# Mutations at the interface of a minibinder and a Shewanella DUF4145 protein

Target, a DUF4145 domain-containing protein from Shewanella: MALWVGDCPRCKAKNMTFDVESYVFVRKFTNFQDILEVSAQCRQCRQLSILLCLSQNHDHSHKGRIAIAAIPDDLENHFKFQRLVTNADIDVAEAPEHTPSDIKQAFEEGAKCLAVGCNNASGAMFRLALDLSSKSLLPEEGSPDINYRQRTNLADRLNWLFDNRHWPESLRELAVCIRLDGNDGAHDGALGIEDAEDLMDFTYLLLEKIYTEPARIEASKARREARRTAAKV

Starting minibinder, 82 residues: SELEWFRSLPKELQRRFLMRLLRLLEREVLDSGDADSEEGQEILAIIAFLQKMVYSSDDDDDDDEMDKAFIIIMSQFKARRQ

Modelled complex:
């Protein structure tokens, strides 16, 4: 039975021996190497962990899979260990293209919280993304067009933005959903997973409409202008 | 248009969006104290009908019903802001 020595991500034991249980092909990395996922059991806590590995020789390629029981020694003699697969490797939704970096961070943190089942935390992050995006769209400080309460209170700020920016009314209703459900425990204060998933997707749609669409329109205009200028040469 | 934007969404997301809007509209009617009025009861009946229609719809030829539900729901929100 193949062995691996490393730090256990479950019980935090250092330099622990793992018994390698199985592996699967994930995808081709080079002509001579494959990306593999290897299951290994910690000898201390008995829990499985997933190792991301590269095949080190052609005999272990996806076409020549070998039963794990046929590997009689250390895993590293056959596969190049890369890293442990953990909850940080969960494929989560990215923010829409052209979303500002602070808002992108809030959204993607919310998506990570949702992926691990922290529904209330995820909702709080989506509400934060809404709060930051709404603030970023306000007139500069001191403008007479908006008062202090409209700047500092999310509900009043959103009403001001929708009244003054001529955005589609469907976005107003999305923003209200995010504000109320992301902050509100009107019943028991607990956000269900389906509610948190909805907030993620609604926040994505809102950010896409606010940032992605205008940026794509502006890029298209810039390309057309560049072609006109080049044609004058 | 808003309808073209709505139609561009995946069908599953369309359904989830409408269901959340219907919950929001119901909440606003109940919180406003209009629930006992004739107009409030009419809106609540429309909400109940649309909830049933949207919930029971499948991926087949329900595009027209989803479009109609979207238009009705958005018209109710617009009317309530007046």
């Amino acid at each position: 039975m193949a062995l691996w020595v490393g730090d256990c991500p479950r019980c935090k034991a250092k330099n622990m021996t793992f018994d390698v249980e199985s592996y699967v092909f994930v995808r081709k990395f080079t002509n001579f190497q494959d990306i593999l996922e290897v299951s290994a059991q910690c000898r201390q806590c008995r829990q499985l962990s997933i190792l991301l590995c590269l095949s080190q020789n052609h005999d272990h390629s996806h076409k020549g899979r070998i039963a794990i029981a046929a590997i009689p020694d250390d895993l590293e003699n056959h596969f190049k260990f890369q890293r442990l697969v953990t909850n940080a490797d969960i494929d989560v939704a990215e923010a829409p293209e052209h979303t500002p970096s602070d808002i992108k961070q809030a959204f993607e943190e919310g998506a990570k919280c949702l992926a691990v089942g922290c529904n209330n935390a995820s909702g709080a992050m989506f509400r934060l993304a809404l709060d930051l995006s709404s603030k970023s769209l306000l007139p500069e400080e001191g403008s007479p067009d908006i008062n202090y309460r409209q700047r500092t209170n999310l509900a009043d700020r959103l009403n001001w933005l929708f009244d003054n920016r001529h955005w589609p009314e469907s976005l107003r209703e999305l923003a209200v959903c995010i504000r109320l459900d992301g902050n509100d425990g009107a019943h028991d204060g607990a956000l269900g997973i389906e509610d948190a998933e909805d907030l993620m997707d609604f926040t994505y749609l809102l950010l896409e409409k606010i940032y992605t669409e205008p940026a794509r329109i502006e890029a298209s205009k810039a390309r057309r202008e560049a072609r006109r200028t080049a044609a004058k040469v | 248009s808003e309808l073209e934007w709505f139609r561009s969404l995946p069908k599953e997301l369309q359904r989830r969006f409408l269901m959340r809007l219907l919950r929001l509209l119901e909440r606003e009617v109940l919180d406003s104290g209009d629930a006992d009025s004739e107009e409030g009861q009419e809106i609540l009946a429309i909400i109940a009908f649309l909830q049933k229609m949207v919930y029971s719809s499948d991926d087949d030829d329900d595009d027209d019903e989803m479009d109609k539900a979207f238009i009705i729901i958005m018209s109710q929100f617009k009317a309530r802001r007046q």

The site is largely helical, with hydrophobic residues (Leu174, Phe202, Leu205) among acidic ones (Glu169, Glu173, Asp195, Asp198, Asp201). The binder meets it with helices 1, 2 and 4. Residues numbered above 160 belong to the target, and all others named here to the binder.

All structures and effects are computed predictions, not measurements. Each design is made from, and compared with, the baseline: the best design so far.

## Design 1: arginine in place of Glu2, isoleucine in place of Leu21, phenylalanine in place of Leu24

These mutations make predicted binding far worse. In the baseline, Glu2 hydrogen-bonds to the Glu169 backbone, Leu21 rests against Glu173, and Leu24 against Val176 and Cys177. The variant has no reliable placement, so its contacts offer no explanation.

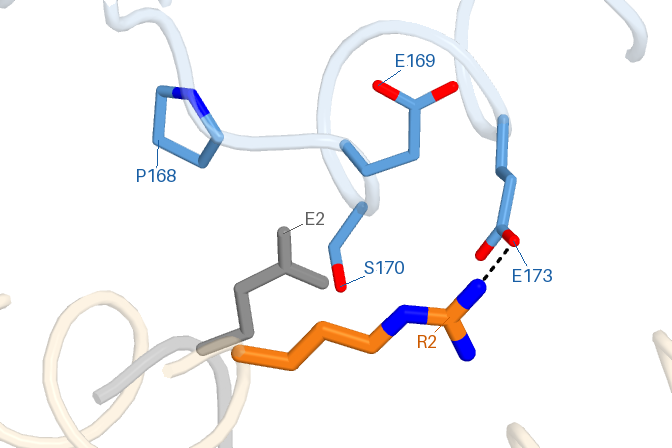
Arginine (orange) in place of Glu2 (gray), with target Pro168, Glu169, Ser170 and Glu173 (blue). These views use one predicted model apiece and draw its polar contacts as dashes; some don't hold up in repeat predictions, and the text doesn't count them.

## Design 2: phenylalanine in place of Glu2, serine in place of Leu9, glutamine in place of Arg27

This set renders the modelled binder far less sticky, and its position uncertain. Possible costs include Glu2's hydrogen bond, Leu9's hydrophobic contact with Leu205, and Arg27's salt bridges to Asp181 and Asp184.

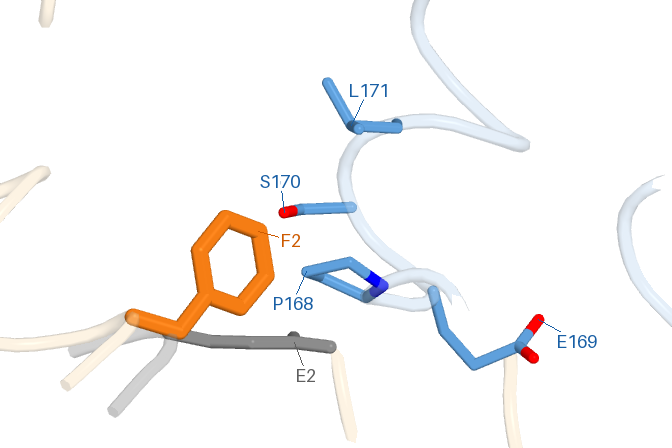
Phenylalanine in place of Glu2, overlaid on the baseline pose near target Pro168 to Leu171.

## Design 3: lysine in place of Arg27, glutamine in place of Phe70, alanine in place of Arg81

With these mutations, binding is expected to be compromised. The binder shifts, Lys27 makes no lasting contact, and Ala81 loses arginine's salt bridges to Glu169 and Glu173. Position 70 only grazes Ser170 either way, so lost charge pairing seems the likelier cause.

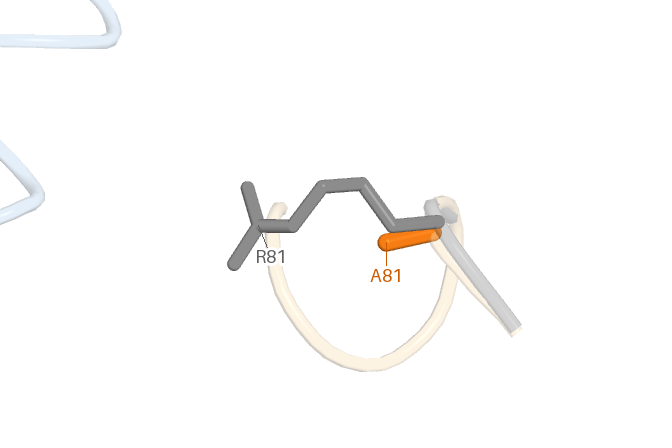
Alanine in place of Arg81, with the baseline binder overlaid on the new pose.

## Design 4: glutamine in place of Phe17, valine in place of Phe77

The pair makes computed binding worse. Phe17 lies against Leu174 and Phe202; in a shifted pose, Gln17 keeps Leu174 and hydrogen-bonds to Ser170. Val77 still meets Glu173. The new polar bond may not repay the loss of aromatic surface.

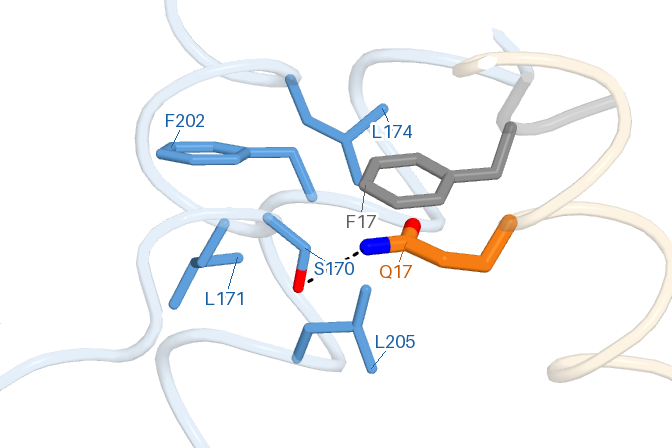
Glutamine in place of Phe17, near target Ser170, Leu174 and Phe202.

## Design 5: methionine in place of Leu13, alanine in place of Leu24, arginine in place of Glu26

These mutations render the binder stickier in the prediction, and all are carried into the new baseline. Met13 lies against Tyr204 and Leu205, where leucine met Asp201 and Leu205. Ala24 gives up Val176 and only brushes Cys177, while position 26 stays outside the interface.

The pose shifts, bringing Phe17 onto Ser170 and Leu171. Arg20 now pairs with Glu197, Asp198 and Asp201 instead of Asp181, Asp195 and Asp198. Flexible methionine and small alanine may let helix 2 settle differently, and added positive charge may suit the acidic site, but the contributions cannot be separated.

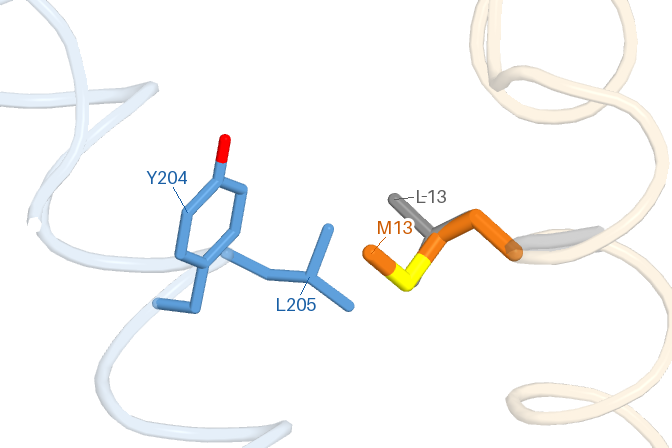
Methionine in place of Leu13, overlaid in the new pose near target Tyr204 and Leu205.

## Design 6: histidine in place of Arg20, tyrosine in place of Leu21

With this pair, predicted binding is severely compromised. His20 offers hydrogen bonds to Asp198 and Asp201 where arginine formed salt bridges. Tyr21 trades leucine's packing against Ser170 for backbone hydrogen bonds to Ser170 and Leu174, while Phe17 loses Leu171 and Leu205. Shorter, mostly neutral histidine probably suits the acidic cluster poorly, and tyrosine may disturb nearby packing.

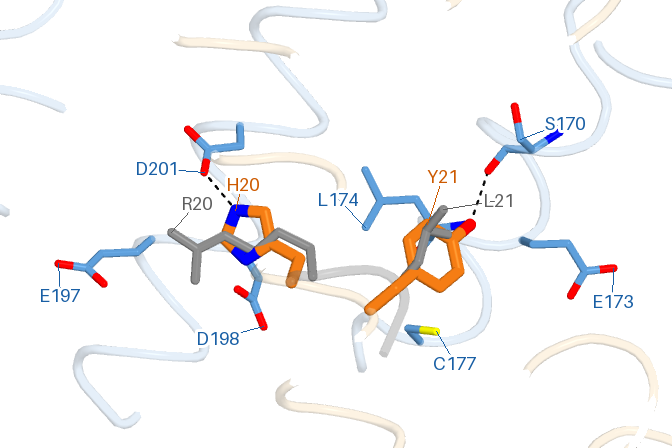
Histidine and tyrosine in place of Arg20 and Leu21, near target Ser170, Leu174, Asp198 and Asp201.

## Design 7: glutamine in place of Glu2, leucine in place of Arg20, histidine in place of Phe70

These mutations make modelled binding far worse. Gln2 loses glutamate's hydrogen bonds to Glu169 and Ser170, and His70 leaves Ser170. In a shifted pose, Leu20 sits against Cys177 and Phe202, a hydrophobic contact that apparently cannot offset the lost polar interactions.

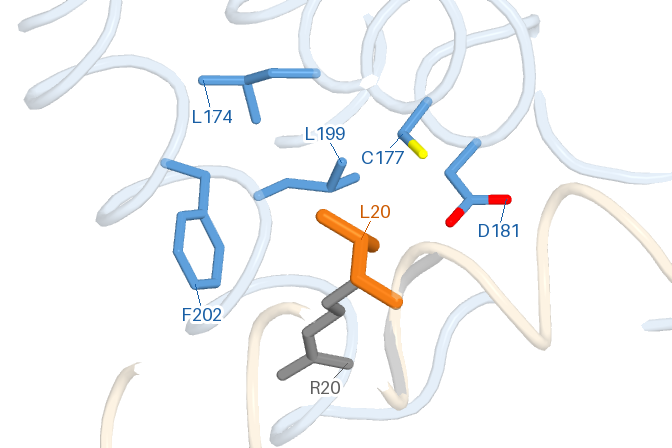
Leucine in place of Arg20, overlaid in the new pose near target Leu174, Cys177 and Phe202.

## Design 8: arginine in place of Glu2, leucine in place of Arg20, lysine in place of Arg81

This set renders the modelled binder far less sticky. It docks differently, with Arg2 pairing with Glu169 and Glu173, and Leu20 again against Cys177 and Phe202. Lys81 loses the Glu173 salt bridge and approaches the like-charged Arg172. New salt bridges do not appear to substitute for the original arrangement.

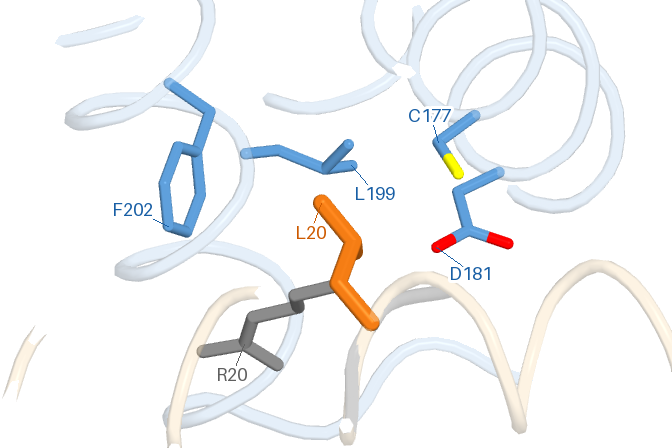
Leucine in place of Arg20, overlaid in the new pose near target Cys177, Asp181 and Phe202.

## Design 9: leucine in place of Glu2, histidine in place of Arg20, tyrosine in place of Leu21

With these mutations, binding is expected to be badly compromised. They repeat design 6 and also remove the hydrogen-bonding side chain of Glu2, which may be why no dependable pose remains.

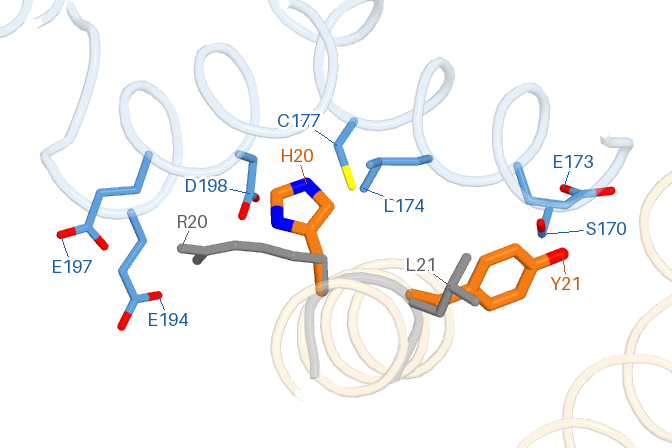
Histidine and tyrosine in place of Arg20 and Leu21, overlaid on the baseline pose near target Ser170, Glu197 and Asp198.

## Design 10: tryptophan in place of Leu21, tyrosine in place of Phe77

The pair makes predicted binding far worse. Baseline Leu21 touches Ser170, and Phe77 touches Glu173. Larger side chains may crowd this target helix, though the complex is too uncertain to show it.

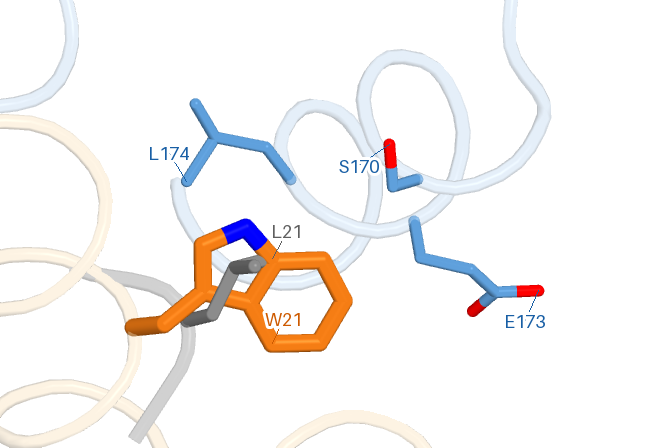
Tryptophan in place of Leu21, near target Ser170, Glu173 and Leu174.

## Design 11: phenylalanine in place of Arg16, glutamine in place of Glu28, glycine in place of Phe77

These mutations render the binder far less sticky in the prediction, with no trustworthy pose. Neutralizing Glu28 could ease repulsion from Glu173. However, Phe16 cannot keep arginine's salt bridge to Asp201, and glycine removes the ring lying on Glu173 and may loosen helix 4.

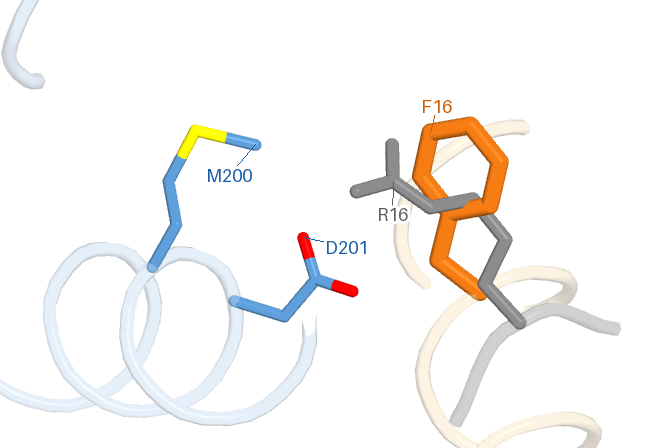
Phenylalanine in place of Arg16, near target Met200 and Asp201.

## Design 12: lysine in place of Arg27, threonine in place of Ser37

With this pair, predicted binding is improved, and both mutations join the baseline. Arg27's salt bridge to Asp195 gives way to Lys27's glancing contact with Cys177 and Asp195, and Glu28 now meets Cys177. Loop position 37 has no lasting target contact either way. The contacts do not clearly explain the gain.

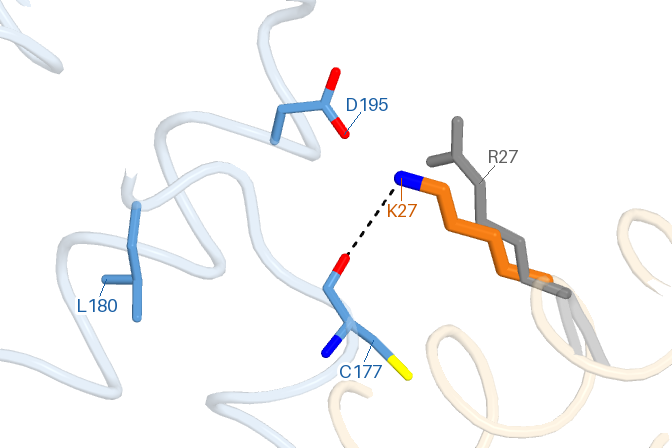
Lysine in place of Arg27, near target Cys177, Leu180 and Asp195.

## Design 13: tyrosine in place of Trp5, valine in place of Ile47, asparagine in place of Gln76

These mutations make computed binding better and are carried forward. Tyr5 keeps tryptophan's contacts with Pro168, Leu171 and Lys209 but not Leu205; positions 47 and 76 remain off the interface. Leu21 gains Leu174, and Glu28 moves away from Cys177 and the like-charged Glu173. These adjustments may help, but no single mutation can be credited.

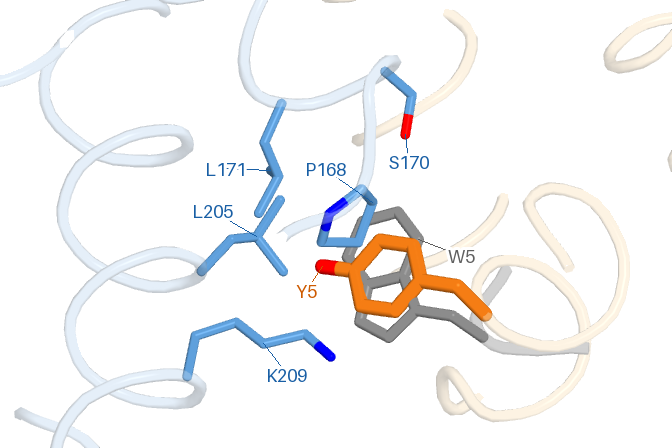
Tyrosine in place of Trp5, near target Pro168, Leu171, Leu205 and Lys209.

## Design 14: glutamine in place of Arg20, proline in place of Ala24, leucine in place of Phe70

This set renders the modelled binder far less sticky and leaves its placement unresolved. Glutamine lacks Arg20's charge, proline may distort helix 2 where Ala24 meets Cys177, and leucine removes the ring touching Ser170.

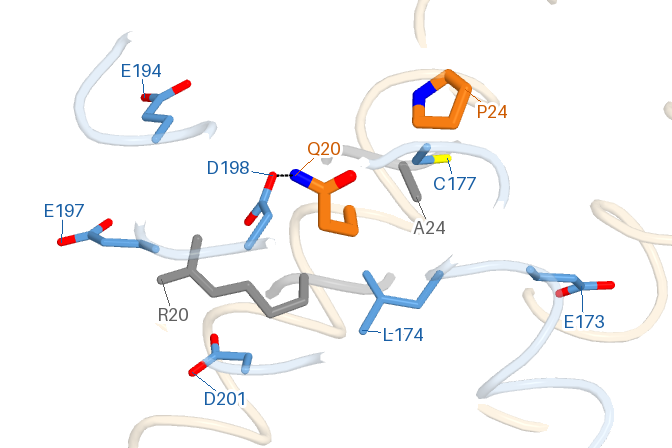
Glutamine and proline in place of Arg20 and Ala24, near target Cys177, Glu197, Asp198 and Asp201.

## Design 15: alanine in place of Glu2, valine in place of Phe77, tryptophan in place of Arg81

With these mutations, binding is expected to be severely compromised, and no reliable complex emerges. Plausible costs are Glu2's hydrogen bonds to Glu169 and Ser170, and the ring contact and salt bridge that Phe77 and Arg81 make with Glu173.

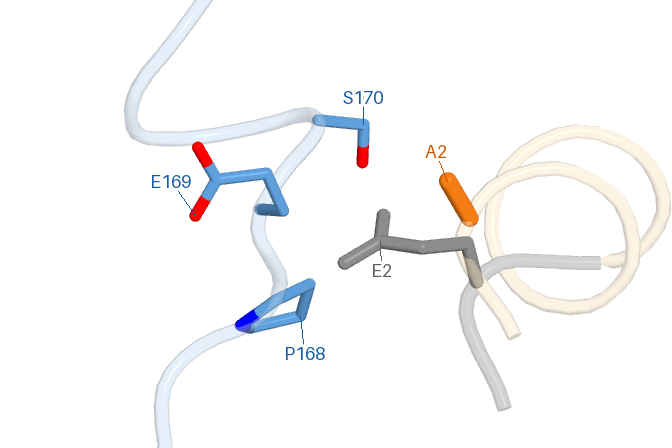
Alanine in place of Glu2, near target Pro168, Glu169 and Ser170.

## Design 16: phenylalanine in place of Tyr5, methionine in place of Arg23, glycine in place of Phe77

These mutations make predicted binding far worse. Phe5 keeps Pro168 and Lys209, exchanging Leu171 for Glu208. Met23 loses arginine's salt bridges to Glu194, Asp195 and Asp198, and Gly77 loses Glu173; these losses seem the likelier causes.

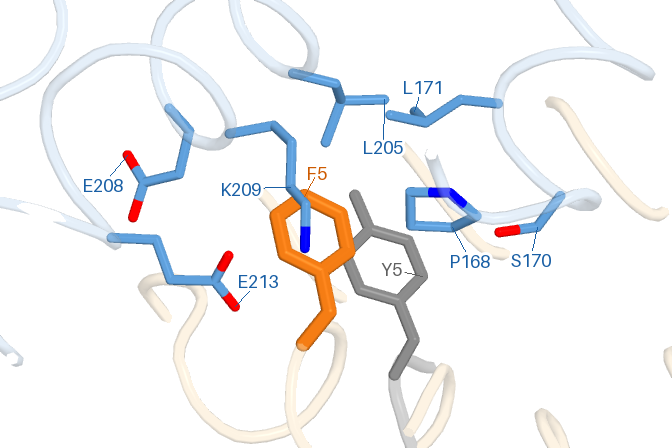
Phenylalanine in place of Tyr5, near target Pro168, Leu171, Glu208 and Lys209.

## What the predictions favor

Design 13 is the best overall, with a confidently modelled interface and far better predicted binding than the start. It carries Tyr5, Met13, Ala24, Arg26, Lys27, Thr37, Val47 and Asn76.

Final sequence: SELEYFRSLPKEMQRRFLMRLLRALRKEVLDSGDADTEEGQEILAIVAFLQKMVYSSDDDDDDDEMDKAFIIIMSNFKARRQ

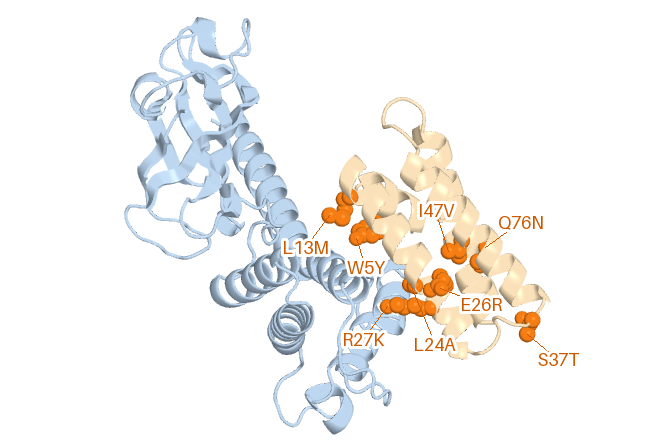
The final complex, with the target pale blue, the binder pale orange and mutated side chains as orange spheres.

Because mutations always come in groups, preferences at single positions are inferences. The predictions favor long, positive side chains along helix 2: Arg16, Arg20, Arg23 and Lys27 form salt bridges with the target's acidic stretch from Glu194 to Asp201. Beside them, they favor aromatics at positions 5 and 17, methionine at 13 and leucine at 21, together covering Pro168, Leu171, Leu174, Tyr204 and Leu205. Alanine suffices at 24, opposite Cys177. Glu2 supplies hydrogen bonds to Glu169 and Ser170, while Phe77 and Arg81 hold Glu173.

The changes to avoid are those found only in designs with poorer predicted binding: replacing Glu2, Phe77 or Arg81, neutralizing Arg16, Arg20 or Arg23, making position 17 polar, placing a bulky aromatic at 21, or putting proline or glycine in the contacting helices.